Engineer: What surface does this nanobody cover on its target, a bacterial DUF3168 domain-containing protein?

Target sequence: MQDFYDAIKHLAAGQVYAIVAPAGAQYPTLVYTPIDQSNVASLDGPNQLRRSRVQVDAYALTLVACEQLQEQVLAALLASIKTVADVRMGLTDFDDEAGTYRISVDFTYYR

Starting binder: QVQLQESGGGLVQAGGSLRLSCAASGYTSSIALMGWYRQAPGKEREFVAAIGRAGSGVYADSVKGRFTISRDNAKNTVYLQMNSLKPEDTAVYYCAAYAIRGYFLIAYWGQGTQVTVSS

A model of the two together, with the target as the first chain:
């Protein structure tokens, strides 16, 4: 996951967290959650491939800002990760109490 | 539902410049990200640059500092300014657009434009 974090750590003004954001985190925020990781069945030594699936949640005060964050995540992964195999849009959510939007996207890639 | 048309390729001397354009038509409001890939003979297609609606470009290491991607959202057009071209930049350059279709992000591709950099 370090390569995933390294690819996106500059986004959201550096407010990028694994699994859960700290209490009082500022918006915009990115939270990434590893969901699944497996090795490719015929791996070679130093060229071993790992298939990873990571959910990224973008939190912001506007829906457009969430969308832009997810666009920035995709662009960063394309520049950094060998192969982005799949991108699936998840839920869009709004928290009335916090006044925030959330967009989830699942990224599948090989490293 | 998204069609991409590249232009601006050609033959240029090493050290020279070219500007590629890619115009999107069809359901362009669904396009989240546009970019460029390239494929040299006998090699895999590789990422060159991409840009979202916010206008910040992301680049492959091999082109950083020499290539600049920009986007005109009103025209649904992406540009790739290629400076300080090297023979290693010779490839077919493909425009890509990543669009939201329901719950999926779908990639659309142009037909490609040849860039040849002679020594």

Analyst: It covers a helix face and a neighbouring strand. On the target helix, Glu71 meets binder Ala32 and Arg53, while Leu74, Ala75, Leu78 and Ala79 form a nonpolar patch under binder Leu33, Phe47, Val58 and Tyr98. The target strand, Val87 to Met89, meets CDR3. Numbering is sequential along each chain, not by an antibody scheme. All structures and binding changes here are computed, not measured.

Engineer: Does A32L, in CDR1, gain or lose affinity relative to the start?

Analyst: Neither, in the prediction. Alanine and leucine both rest against target Glu71, and the extra hydrocarbon finds no new partner. The start remains the incumbent, the best design so far.

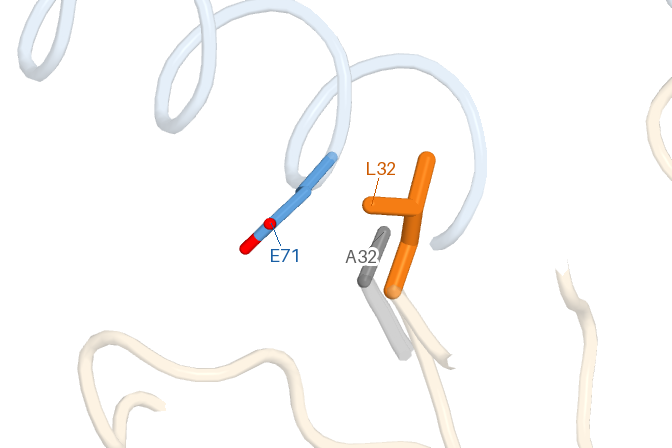
A32L beside target Glu71, with the old side chain gray, the new one orange and the target blue. These views use one predicted model apiece and draw its polar contacts as dashes; the text follows the consensus of the predictions, so the two can differ.

Engineer: Is the Y98I variant, in CDR3, a stronger binder than the incumbent?

Analyst: No, it is predicted to be weaker. Binder Tyr98 covers target Leu74 and Leu78, a span the shorter, branched isoleucine may not manage. The variant cannot be placed reliably, so that remains an inference.

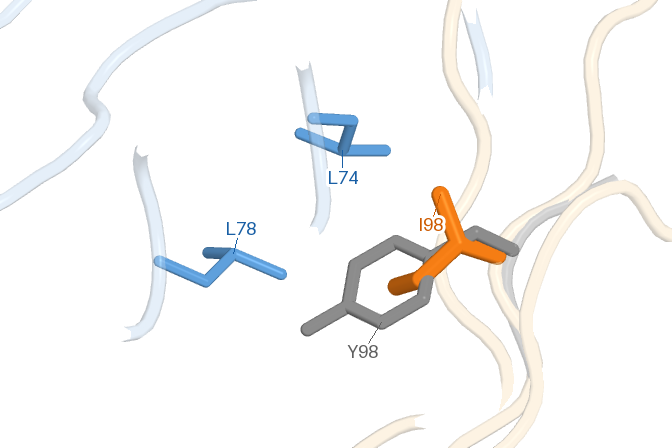
Y98I overlaid on the earlier design's pose, with target Leu74 and Leu78.

Engineer: Following L105V, also in CDR3, how does the binder compare?

Analyst: It is predicted to bind better and becomes the incumbent. Leucine touches target Leu74 and Val87. Valine lies against target Val87 and Met89 and adds a backbone-to-backbone hydrogen bond with Val87. Valine favors extended backbones, which may help the loop pair with the target strand.

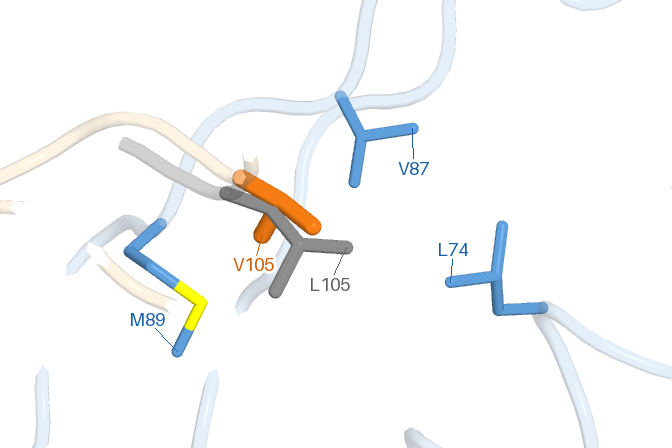
L105V with target Leu74, Val87 and Met89.

Engineer: Would G52I, in CDR2, leave it binding any differently?

Analyst: Yes, far more strongly in the model, so it is carried forward with L105V. Glycine only grazes target Glu71, whereas isoleucine settles against both Glu71 and Gln72. Those polar residues have hydrocarbon stems, and isoleucine probably fills an empty space beside them.

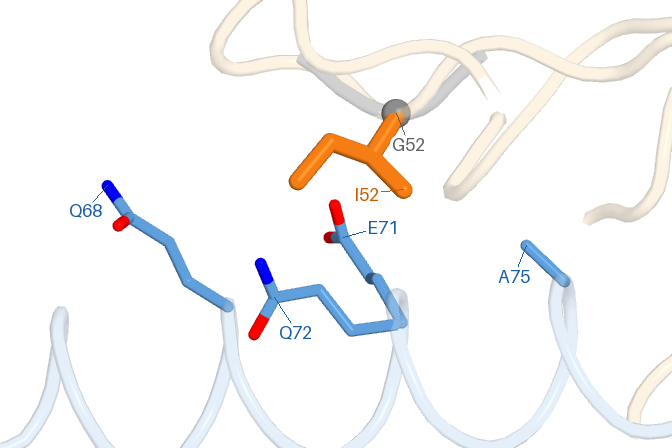
G52I with target Gln68, Glu71, Gln72 and Ala75.

Engineer: After I100L, in CDR3, does the binder attach better?

Analyst: No, it is expected to attach about as before, and isoleucine stays. Both isomers lean on target Met89, a flexible, nonpolar side chain that seems to accept either shape.

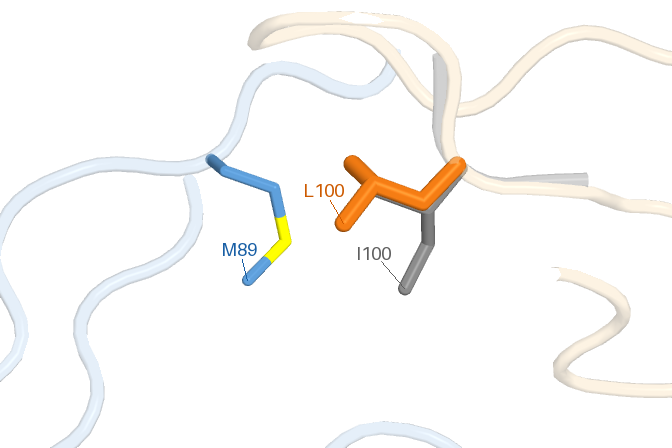
I100L beside target Met89.

Engineer: Does I52R gain or lose affinity?

Analyst: It loses a great deal of predicted affinity. Isoleucine fits against target Glu71 and Gln72, while the arginine variant has no dependable placement. A nearby glutamate might seem to invite a positive charge, but this space probably suits a compact nonpolar group better.

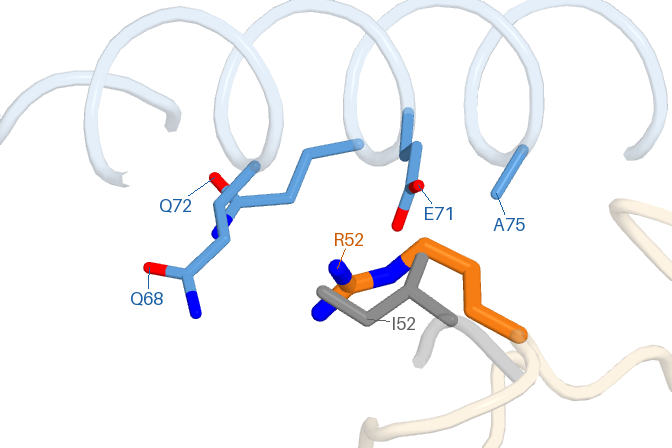
I52R with target Gln68, Glu71, Gln72 and Ala75.

Engineer: Is the Y103G variant, in CDR3, a stronger binder?

Analyst: No, it is modelled as equivalent, so tyrosine stays. The hydrogen bond to target Met89 joins two backbones and survives removal of the ring. Elsewhere, binder Phe104 picks up target Asp86, while binder Tyr98 and Val105 lose contact with target Leu74 and Met89, respectively.

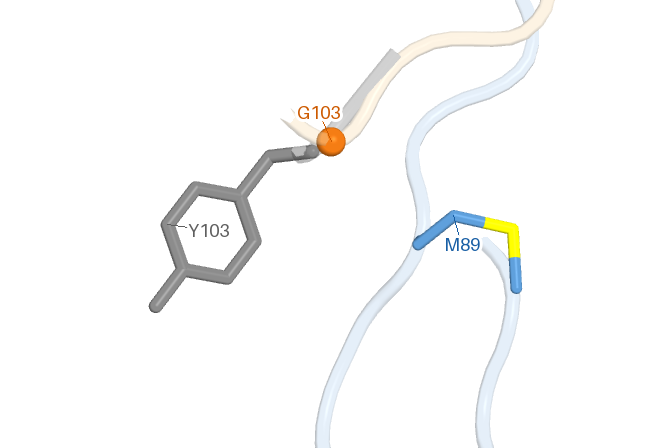
Y103G beside target Met89.

Engineer: Following Y98L, how does binding compare with the incumbent's?

Analyst: It is predicted to be far worse. Tyrosine reaches target Leu74 and Leu78, but leucine reaches only Leu74. New contacts from binder Leu33 to target Leu78 and from binder Val58 to target Ala79 do not compensate. The broad ring appears better suited to bridging the two leucines.

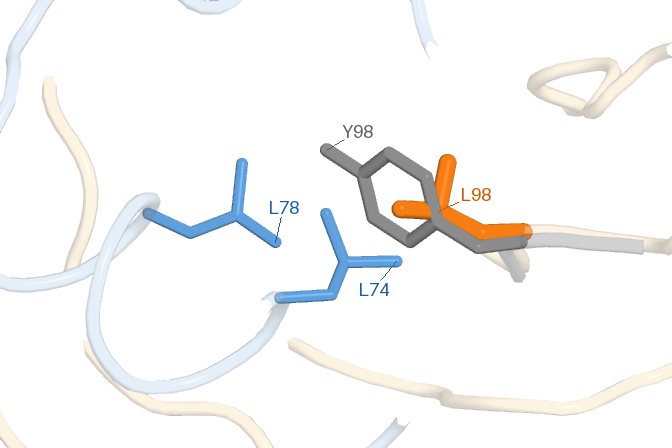
Y98L with target Leu74 and Leu78.

Engineer: Would A32R/Y98L bind any differently from the incumbent?

Analyst: Yes, far more weakly, by prediction. Binder Arg32 keeps alanine's contact with target Glu71 and adds a salt bridge to it, and binder Val58 gains target Ala79. However, binder Leu98 again misses target Leu78. Y98L alone carries a large penalty, and the added charge pair fails to rescue it.

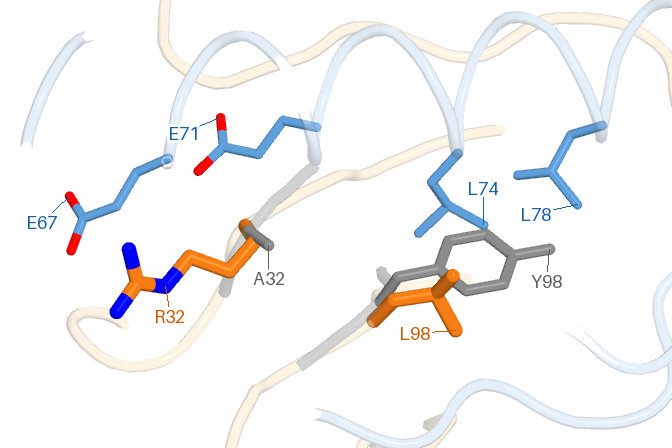
A32R/Y98L with target Glu67, Glu71, Leu74 and Leu78.

Engineer: After A32L/F104N, does the binder attach better?

Analyst: Yes, it is predicted to, and both replacements join the incumbent. Binder Leu32 touches target Glu71 as alanine does. In CDR3, Phe104 lies against target Arg88, whereas asparagine only brushes Val87 and Arg88. These contacts do not explain the gain. A32L alone is neutral in the starting design, but neither replacement is isolated in this background, so the credit stays with the pair.

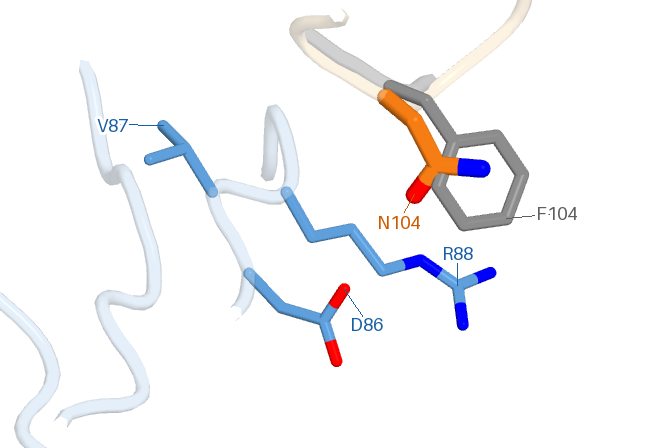
F104N with target Asp86, Val87 and Arg88.

Engineer: Does Y59I, in CDR2, gain or lose affinity?

Analyst: Neither is predicted, and tyrosine stays. Neither side chain keeps a consistent contact with the target, which probably explains the indifference.

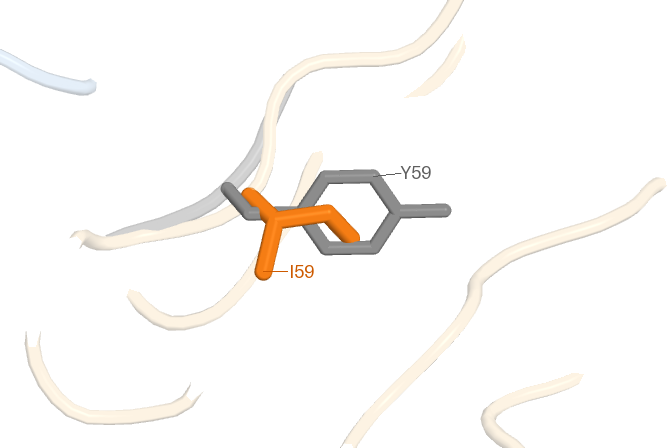
Y59I, with no target residue near enough to be drawn.

Engineer: Is the I52K/N104W variant a stronger binder?

Analyst: No, it is computed to be far weaker. The incumbent's Ile52 sits against target Glu71 and Gln72, and its Asn104 skims the target strand, but the variant yields no trustworthy arrangement to compare. Lysine is a suspect because it resembles the arginine in I52R, though the bulky tryptophan could also contribute.

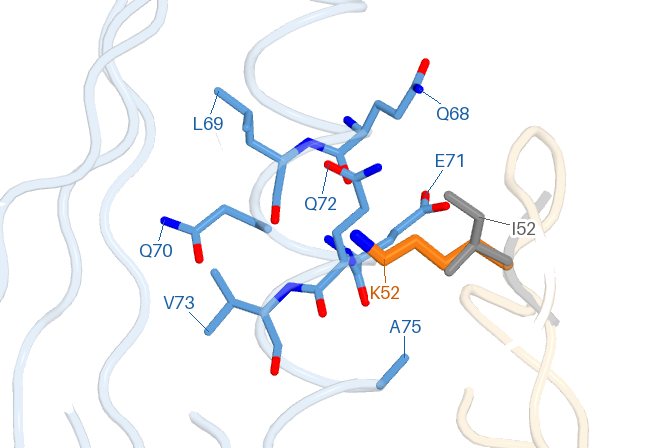
I52K overlaid on the earlier design's pose, with target residues including Gln68, Glu71, Gln72 and Ala75.

Engineer: Following R53S, in CDR2, how does the binder compare?

Analyst: It binds worse in the prediction. The incumbent's Arg53 holds target Glu71 through a backbone hydrogen bond, packing and a salt bridge. Serine keeps the backbone bond and makes another hydrogen bond to Glu71, apparently too little to replace arginine's charge and reach.

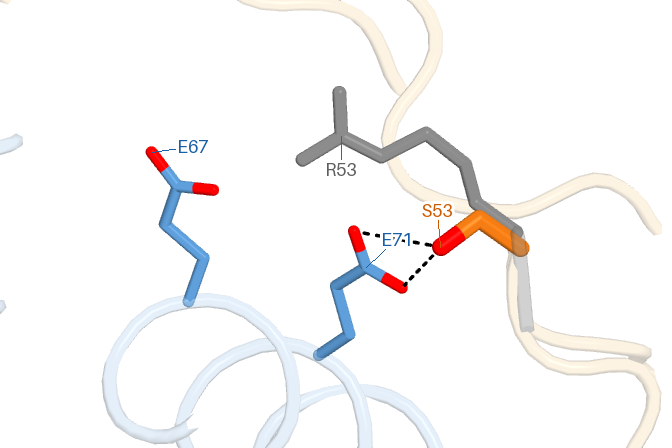
R53S with target Glu67 and Glu71.

Engineer: Would R53H leave it binding any differently?

Analyst: Yes, more weakly, as modelled. Histidine hardly reaches target Glu71, giving up the salt bridge and backbone bond. Binder Ala54 also loses target Gln68, although binder Leu33 gains target Leu78. A shorter, mostly uncharged ring seems a poor substitute beside this glutamate.

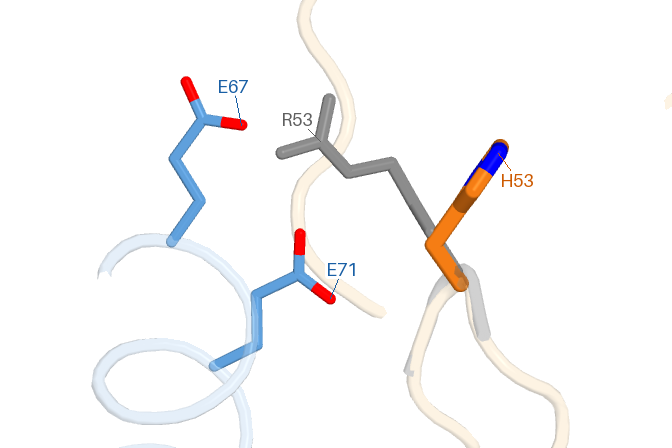
R53H with target Glu67 and Glu71.

Engineer: After L32R, does the binder attach better?

Analyst: No, predicted binding is about as before, and leucine stays. Both residues rest on target Glu71, and here arginine forms no salt bridge with it. Binder Arg53 gains one with target Glu67, without net benefit, perhaps because pairing charges also costs them contact with water.

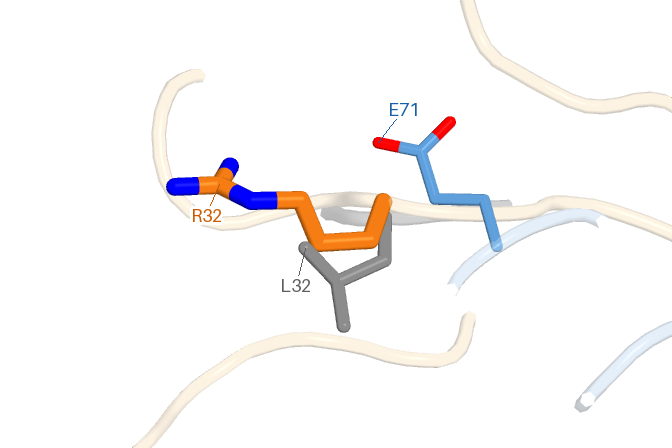
L32R beside target Glu71.

Engineer: Does A54S/Y103G gain or lose affinity?

Analyst: Neither, by prediction, so the incumbent stands. In CDR2, serine touches target Gln68 just as alanine does. Binder Gly103 again preserves the backbone bond to target Met89, suggesting that the tyrosine ring is dispensable.

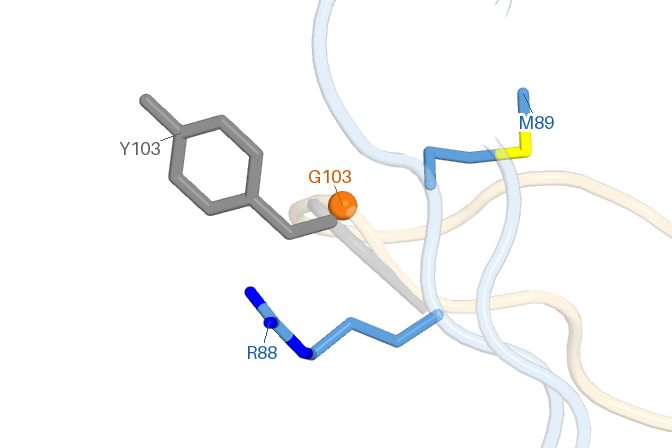
Y103G with target Arg88 and Met89.

Engineer: Which variant ranks best overall?

Analyst: A32L/G52I/F104N/L105V, which is predicted to bind far better than the start and has a confidently modelled interface.

Its sequence: QVQLQESGGGLVQAGGSLRLSCAASGYTSSILLMGWYRQAPGKEREFVAAIIRAGSGVYADSVKGRFTISRDNAKNTVYLQMNSLKPEDTAVYYCAAYAIRGYNVIAYWGQGTQVTVSS

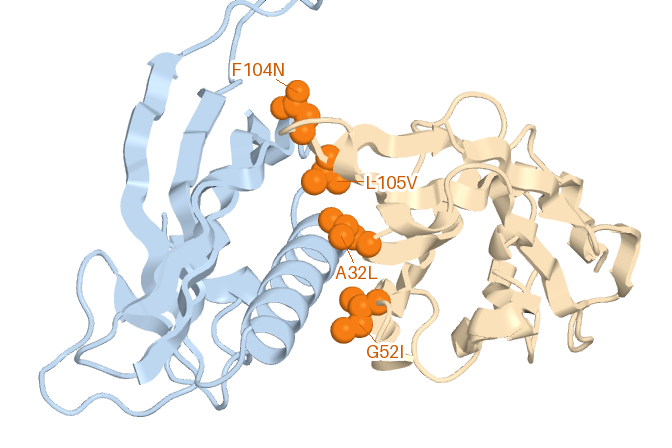
The whole final complex, with the target pale blue, the binder pale orange and the side chains that differ from the start as orange spheres.

Engineer: What does this target want from a binder?

Analyst: On the helix, the predictions favor a nonpolar filler, binder Ile52, against target Glu71 and Gln72, with the long, positive Arg53 beside it pairing with Glu71. They also favor a broad ring, binder Tyr98, across target Leu74 and Leu78. Binder Leu33, Phe47 and Val58 complete that nonpolar cover, though no variant tests them.

On the strand, they favor backbone pairing from binder positions 103 and 105 to target Met89 and Val87, with valine preferred over leucine at 105. Binder Leu32 and Asn104 are favored together, for reasons the contacts leave open. Binder positions 32, 54, 59, 100 and 103 appear tolerant of the replacements tried.

The predictions argue against glycine or a long, positive side chain at binder position 52, leucine or isoleucine at 98, and serine or histidine at 53. They also suggest that an extra salt bridge need not improve a design.